Substitutions in a nanobody against a DUF2642 protein

The target was a DUF2642 domain-containing protein from Alicyclobacillaceae, or possibly one domain of it.

Target sequence: MDFGFMSNSVGKLIQVERGGPDKIKGKLLGIKGDHLAVETENGVVYVHTPHVKTISEPIVVEKQAENAEPAGVPAAPPVVLEADDFNSLIGQMEHKYVKINQGGPNALEGVVLLQREGVVTIVHKMKDYVHYPIYHIKTITWIINAMKQEEKKDDNKNAKNDNKKEDNK

Starting nanobody, numbered sequentially: EVQLVESGGGLVQPGGSLRLSCAASGYTLSTSLVGWYRQAPGKGREFVAAINSDGNTLYADSVKGRFTISRDNSKNTVYLQMNSLRAEDTAVYYCAAFDRELGEFAYWGQGTQVTVSS

The predicted pose of the binder on its target:
Amino acid sequence: MDFGFMSNSVGKLIQVERGGPDKIKGKLLGIKGDHLAVETENGVVYVHTPHVKTISEPIVVEKQAENAEPAGVPAAPPVVLEADDFNSLIGQMEHKYVKINQGGPNALEGVVLLQREGVVTIVHKMKDYVHYPIYHIKTITWIINAMKQEEKKDDNKNAKNDNKKEDNK
Amino acid sequence: EVQLVESGGGLVQPGGSLRLSCAASGYTLSTSLVGWYRQAPGKGREFVAAINSDGNTLYADSVKGRFTISRDNSKNTVYLQMNSLRAEDTAVYYCAAFDRELGEFAYWGQGTQVTVSS
């Protein structure tokens, strides 16, 4: 589904879905023929438009996305992956730690190992080899700092993992 | 600086064996997800095998039963034992390590050539 008619809303707050586990609120960063890029507090969410039921635009134009904190994070613009279609976008997720879907029983986090024949393979918790048909993916997000949080759960270890120290180079 | 260095490639006959090594400096492999990928000429990079910090392994279907990934923590090295080699295994083999803060396989070796030819 091509939402190209919304080009004037790029840079503005939108809401995908009216509610439920698939709801996304954030700044529209870009529009492609079959996906959107939406900046949220949890990163850039790429929305697979064939699964979109509704997109809401505010009647009053304001510059703040709900996740754009006035704490003055004048940080560099978010990294936005560029692809002509969603299959190619998933290809750019290879080797990255991702979250598939926003929530509910079909949400999955893991490392993308490969993509082939319309299927992406994720290593979930470094145990499960999960084959996920791209057709069924509603959203995908590249998760930065994903494994850093697991290090803090190992409180019986030294204060820092050796891997973490070397990663700080 | 993080560096990964592959070694052990070469020319081998079909049915033969090779053992690849991936040695790291500036990065500890025992606590990370490490993978082997390969790239044949004119093709994209293909997943071969992975080992995580718990020692759990995963293999591409094309190499299951023939290849074994392992790790020697005392040498900060990951290995790929390749048995029953076939012509289609001819490729440059790369090791890669996952960076938790970047959320990706950020560190890649230069590759080692494996050629299976009679």
């Amino acid at each position: 589904m091509d939402f190209g008619f919304m080009s004037n809303s790029v840079g503005k707050l939108i809401q995908v879905e009216r509610g439920g586990p698939d709801k996304i609120k954030g700044k529209l960063l870009g529009i492609k023929g079959d996906h959107l890029a939406v900046e949220t507090e949890n990163g850039v969410v790429y929305v697979h438009t064939p699964h979109v039921k509704t997109i809401s635009e505010p009647i009053v134009v304001e510059k703040q996305a709900e996740n754009a904190e006035p704490a003055g994070v004048p940080a560099a613009p978010p990294v936005v992956l560029e692809a002509d279609d969603f299959n190619s976008l998933i290809g750019q997720m290879e080797h990255k730690y991702v979250k598939i879907n926003q929530g509910g029983p079909n949400a999955l986090e893991g490392v993308v190992l490969l993509q082939r024949e319309g299927v992406v393979t994720i290593v979930h918790k470094m145990k499960d080899y999960v084959h996920y048909p791209i057709y069924h993916i509603k959203t995908i997000t590249w998760i930065i700092n994903a494994m850093k949080q697991e290090e803090k759960k190992d409180d019986n270890k030294n204060a820092k993992n050796d891997n973490k120290k070397e990663d700080n180079k | 600086e993080v560096q990964l260095v592959e070694s052990g490639g070469g020319l081998v006959q079909p049915g033969g064996s090779l053992r690849l090594s991936c040695a790291a400096s500036g990065y500890t492999l025992s606590t990370s997800l490490v993978g082997w990928y390969r790239q044949a000429p004119g093709k994209g990079r293909e997943f071969v095998a992975a080992i995580n910090s718990d020692g759990n392994t995963l293999y591409a279907d094309s190499v299951k039963g023939r290849f074994t990934i392992s790790r020697d923590n005392s040498k900060n090295t990951v290995y790929l034992q390749m048995n029953s080699l076939r012509a289609e295994d001819t490729a440059v083999y790369y090791c890669a390590a996952f960076d938790r803060e970047l959320g990706e396989f950020a560190y890649w070796g230069q590759g080692t050539q494996v050629t299976v030819s009679s």

Every structure and every verdict on binding came from computation, not measurement.

The first mutant, T31L+L33M+F105R, reduced predicted binding. In CDR1, T31 had made no steady contact, while L33 had rested against target V111 and M126. In CDR3, F105 had covered target H95, V111 and L113 and shared a backbone hydrogen bond with H95. A charged arginine probably suited that largely nonpolar patch poorly, but the mutant could not be placed reliably on the target.

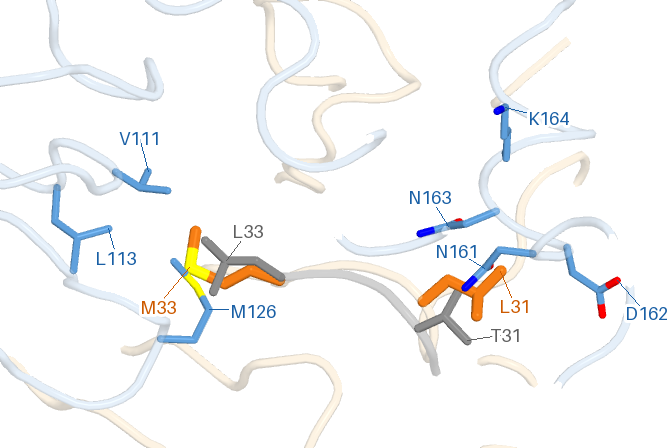
L33M and T31L overlaid on the earlier pose near target V111, L113 and M126, with old side chains gray, new ones orange and target residues blue. Only one of the repeated predictions is pictured each time, with dashes for its possible hydrogen bonds; only those that persist from model to model count as bonds in the text.

N52F+F98Y+G103I was also predicted to destabilize the starting complex. N52, in CDR2, had hydrogen-bonded to the backbone of target M126, which a phenylalanine side chain cannot do. In CDR3, F98 had lain against target Y97 and V111, and the G103 backbone had bonded to target Y97 and W142. Isoleucine may have crowded that close approach, though the new geometry was uncertain.

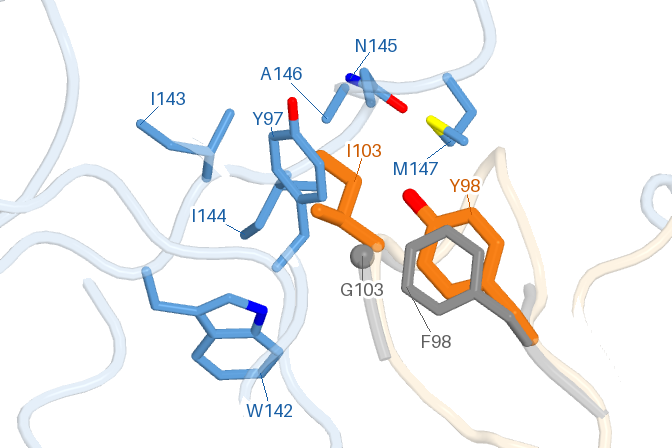
F98Y and G103I overlaid on the earlier pose, with target Y97 and W142.

N56R+R100E+E104G improved predicted binding and became the running best. In CDR2, N56 had only grazed target K127, whereas arginine formed a salt bridge with target D128 and a backbone hydrogen bond to Y129. In CDR3, E100 settled against target M147, which R100 had merely brushed. Glycine at 104 gave up a salt bridge to target K96, and binder L33 and E101 lost their packing against target M126 and K148, respectively. The new charge pair plausibly outweighed these losses, but no substitution was tested alone.

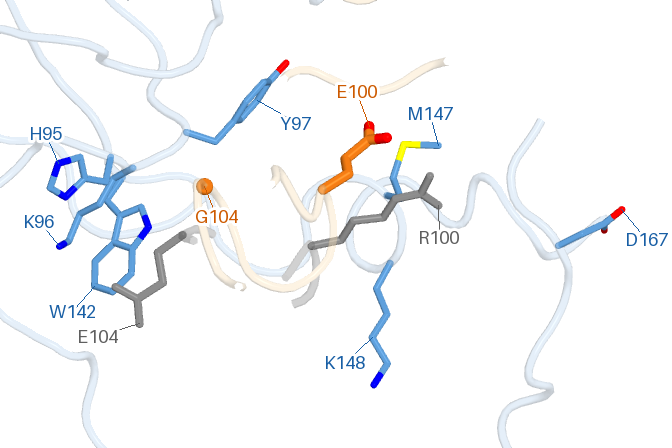
E104G and R100E, with target K96, Y97, M147 and K148.

I51Q+R56Y+G104R sharply reduced predicted binding relative to this new running best. Binder I51 had only skimmed target Y129, and G104 had been similarly loose against target H95, K96 and Y97. No dependable arrangement emerged, but tyrosine could not keep the salt bridge to target D128, and arginine at 104 may have been repelled by target K96.

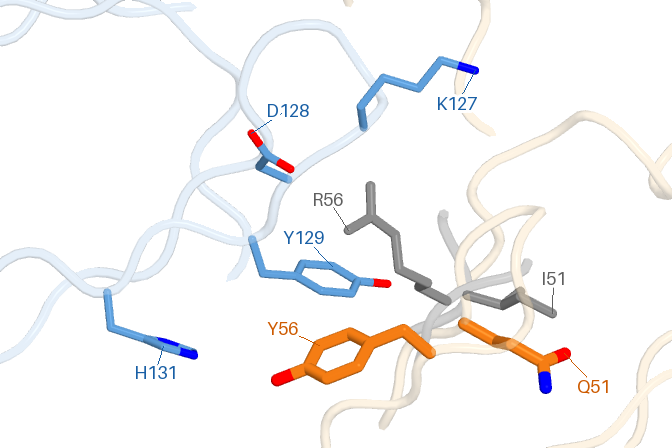
R56Y and I51Q, with target K127, D128 and Y129.

L33M+I51T+N52H was predicted to destabilize the complex greatly. In the running best, L33 touched target V111 and V123, while N52 nestled against target M126, K127 and Y129 and hydrogen-bonded to the latter two. Longer or bulkier residues may have fitted neither site. The mutant's contacts were unresolved, and an effect of replacing the peripheral I51 could not be excluded.

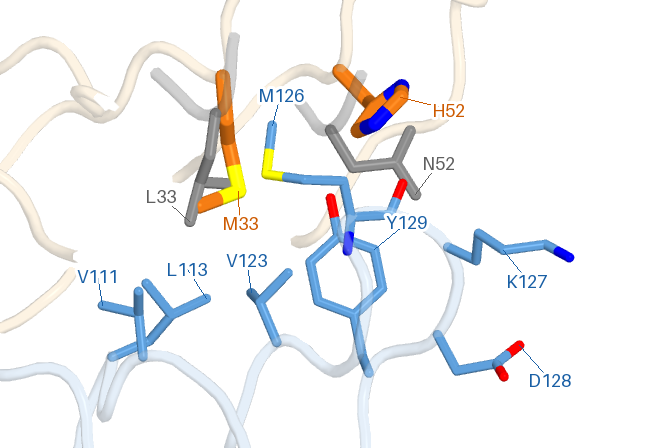
L33M and N52H, with target V111, V123, M126, K127 and Y129.

With L33F alone, predicted binding was reduced. Phenylalanine was still hydrophobic, yet leucine's fit against target V111 and V123 gave way to an uncertain placement. The likely problem was the size or rigidity of the ring.

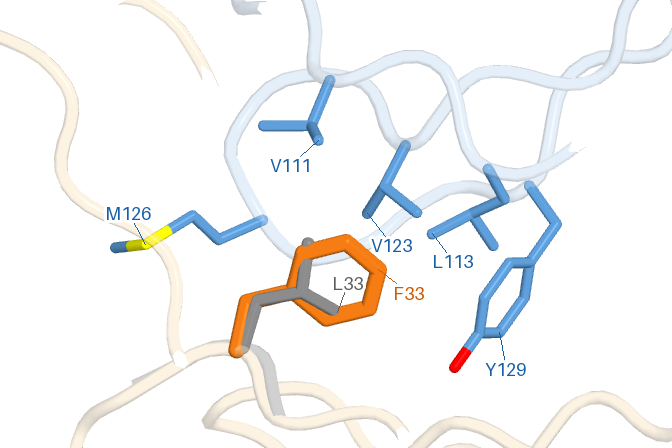
L33F overlaid on the earlier pose, with target V111, V123 and M126.

L58I caused a large drop in predicted binding. This CDR2 leucine had leaned on the ring of target Y129, and the mutant had no convincing bound structure. Isoleucine has the same size but branches nearer the backbone, so the site appeared sensitive to shape.

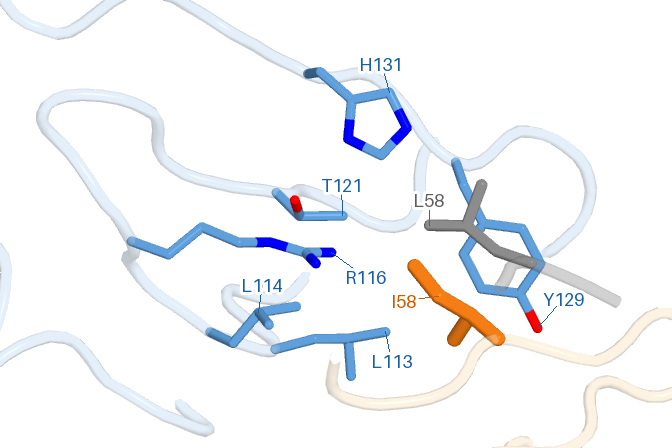
L58I, with target L113, Y129 and H131.

L58A, too, was predicted to destabilize the complex severely. Alanine was probably too short to cover target Y129 as leucine had, although its contacts could not be established. Neither a reshaped nor a trimmed nonpolar side chain had replaced leucine.

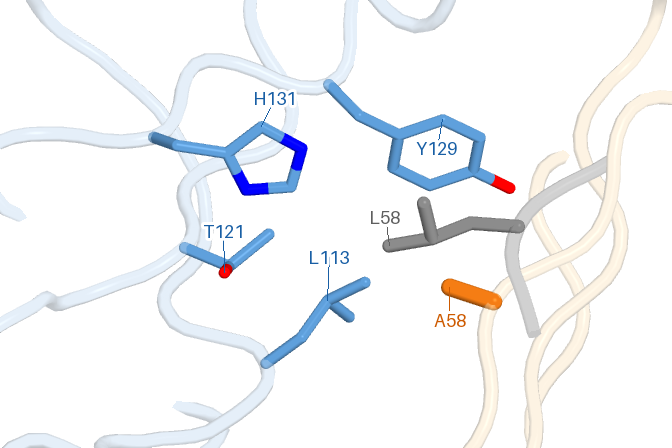
L58A, with target T121, Y129 and H131.

L33F+N52Q+S53W greatly reduced predicted binding. S53, in CDR2, had sat against target M126, hydrogen-bonding to its backbone through both main chain and hydroxyl. All three substitutions enlarged side chains facing the region around target V123 and M126. Crowding was a reasonable inference, though no trustworthy model confirmed it.

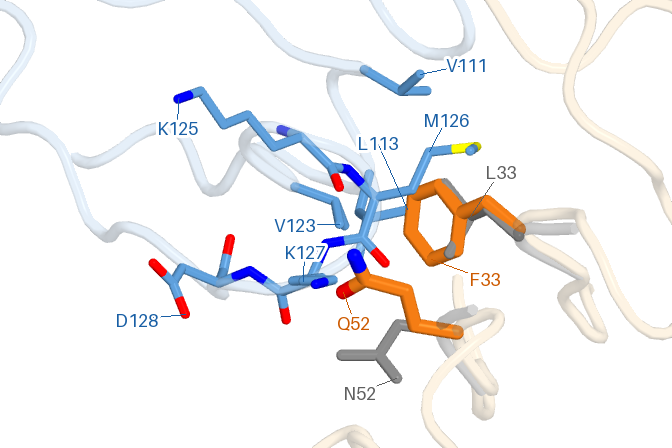
L33F and N52Q overlaid on the earlier pose, with target V111, V123, M126 and K127.

For T31Y+E100D+F105T, the prediction was a much less stable complex. T31 had lightly touched target M126, and E100 had rested on target M147. Threonine at 105 could hardly reproduce phenylalanine's broad coverage of target H95, V111 and L113. Both mutants lacking that ring lost a well-defined placement, but each carried other substitutions.

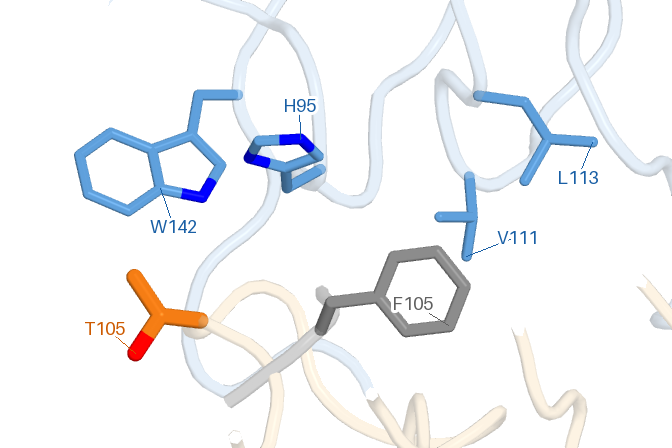
F105T overlaid on the earlier pose, with target H95, V111 and L113.

N52K by itself reduced predicted binding steeply. The compact asparagine had fitted against target M126, K127 and Y129, while lysine yielded no reliable contacts. Excess size would fit this result and the earlier phenylalanine, histidine and glutamine mutants. A positive charge beside target K127 may have added to the cost.

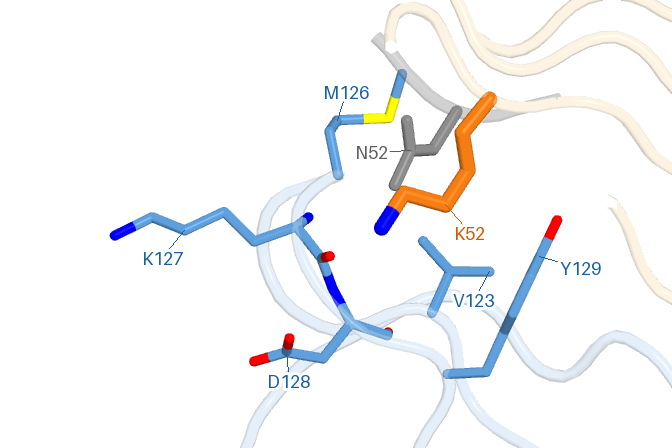
N52K, with target M126, K127, D128 and Y129.

A50L+S53M+F98M was predicted to be strongly destabilizing. Binder A50 had contacted target L113, S53 had bonded to target M126, and F98 had spanned target Y97, V111 and M126. Added bulk in CDR2, the missing hydroxyl or the lost aromatic face could each have mattered, and the uncertain structure did not separate them.

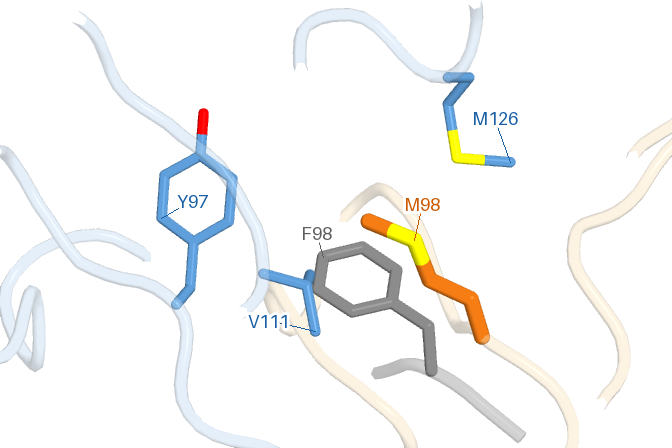
F98M, with target Y97, V111 and M126.

R56V+L58G+G103R left predicted binding far below the running best. It removed the charge that paired with target D128 and the side chain that covered target Y129. It also put arginine where glycine had approached target Y97 and W142. No clear binding mode remained, and the earlier L58A result suggested that losing leucine might have been enough.

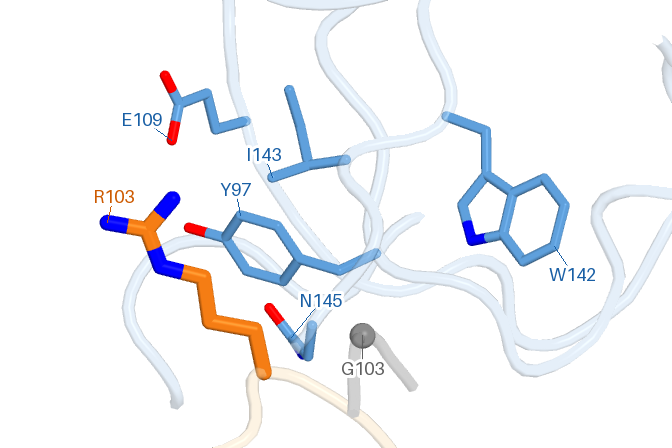
G103R, with target Y97, E109 and W142.

N52T+S53T+A106G was predicted to stabilize the complex and was carried forward as the running best. T52 still lay against target M126, K127 and Y129, but without asparagine's hydrogen bonds. T53 kept only the backbone-to-backbone bond with target M126, while binder L33 regained contact with that methionine. Position 106, in CDR3, had no steady contact before or after. Compact threonines may have suited the close fit of CDR2, but the contacts did not clearly explain the gain.

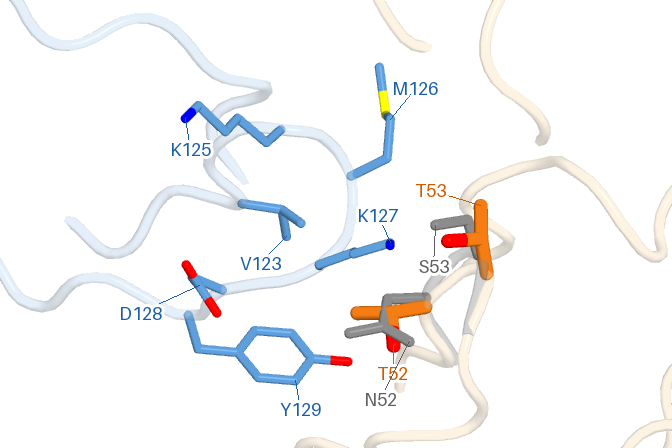
N52T and S53T, with target M126, K127 and Y129.

L33V improved predicted binding further, giving a new running best. Leucine had touched target V111, V123 and M126, and valine retained V123 and M126 while releasing V111. A smaller hydrophobic residue perhaps let the surrounding loops seat more comfortably. That reading agreed with the loss from L33F and with the mutants containing L33M.

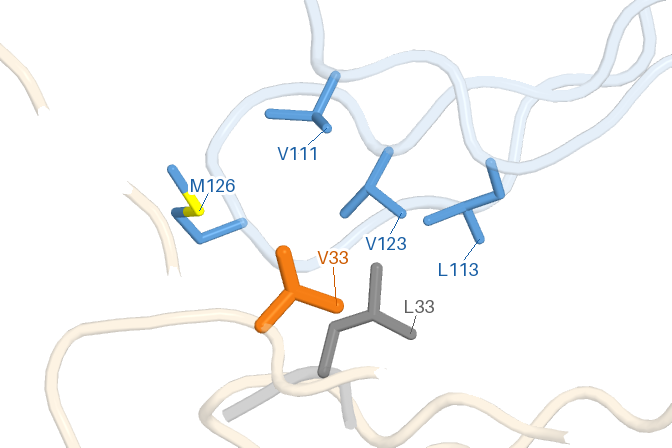
L33V, with target V111, V123 and M126.

T52Q+D54E+L58E heavily reduced predicted binding. It lengthened both T52, which had fitted against target M126, K127 and Y129, and its CDR2 neighbor D54, which had touched target K127. It also placed a charge where leucine had met target Y129. The resulting geometry was unreliable, but crowding and lost nonpolar packing were both plausible.

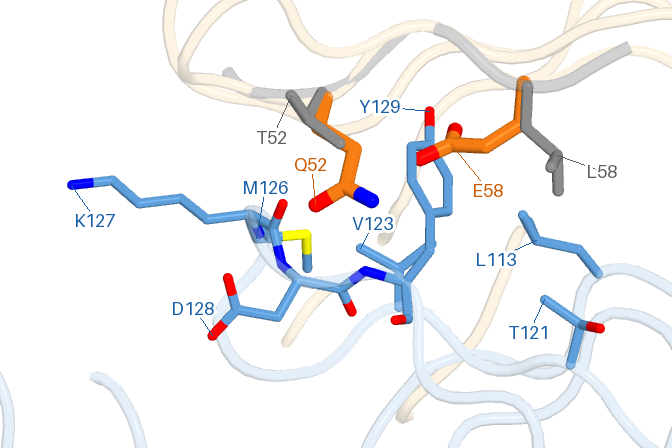
T52Q and L58E overlaid on the earlier pose, with target M126, K127 and Y129.

The best design overall was L33V+N52T+S53T+N56R+R100E+E104G+A106G. Its predicted binding was greatly improved over the start, and its interface was modelled with confidence.

Final sequence: EVQLVESGGGLVQPGGSLRLSCAASGYTLSTSVVGWYRQAPGKGREFVAAITTDGRTLYADSVKGRFTISRDNSKNTVYLQMNSLRAEDTAVYYCAAFDEELGGFGYWGQGTQVTVSS

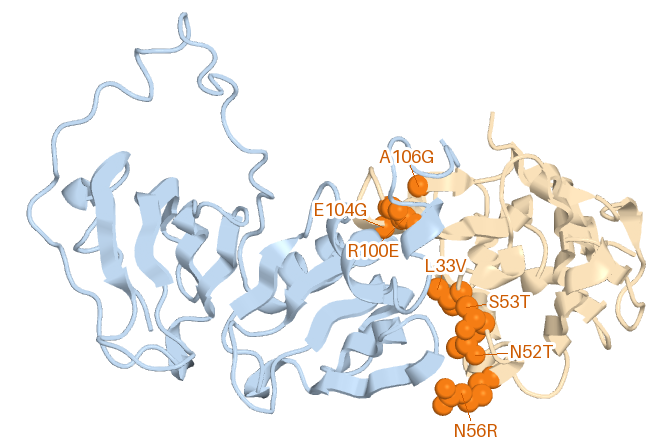
The whole final complex, with the target pale blue, the binder pale orange and side chains that differ from the start as orange spheres.

The predictions favored a binder that fitted closely along target M126 to Y129. That meant a small hydrophobic valine at binder position 33, compact polar residues at 52 and 53, arginine at 56 to pair with target D128, and leucine at 58 against target Y129. Binder A50 and D54 added contacts with target Y129 and K127, respectively. Single substitutions supported valine at 33 and leucine at 58, whereas the threonines and the arginine were favored only in combinations.

Around target H95, Y97, V111 and L113, the favored designs kept aromatic side chains: F98 and F105 in CDR3, and Y37, F47 and W108 in the framework, the latter three never varied. Binder G103 supplied backbone hydrogen bonds to target Y97 and W142, and E100 bonded through its backbone to target A146. The predictions disfavored bulk at binder position 33, long or large residues at 52, and every replacement tried at 58. Less directly, they argued against large side chains at 53 and 103 and against giving up R56, F98 or F105.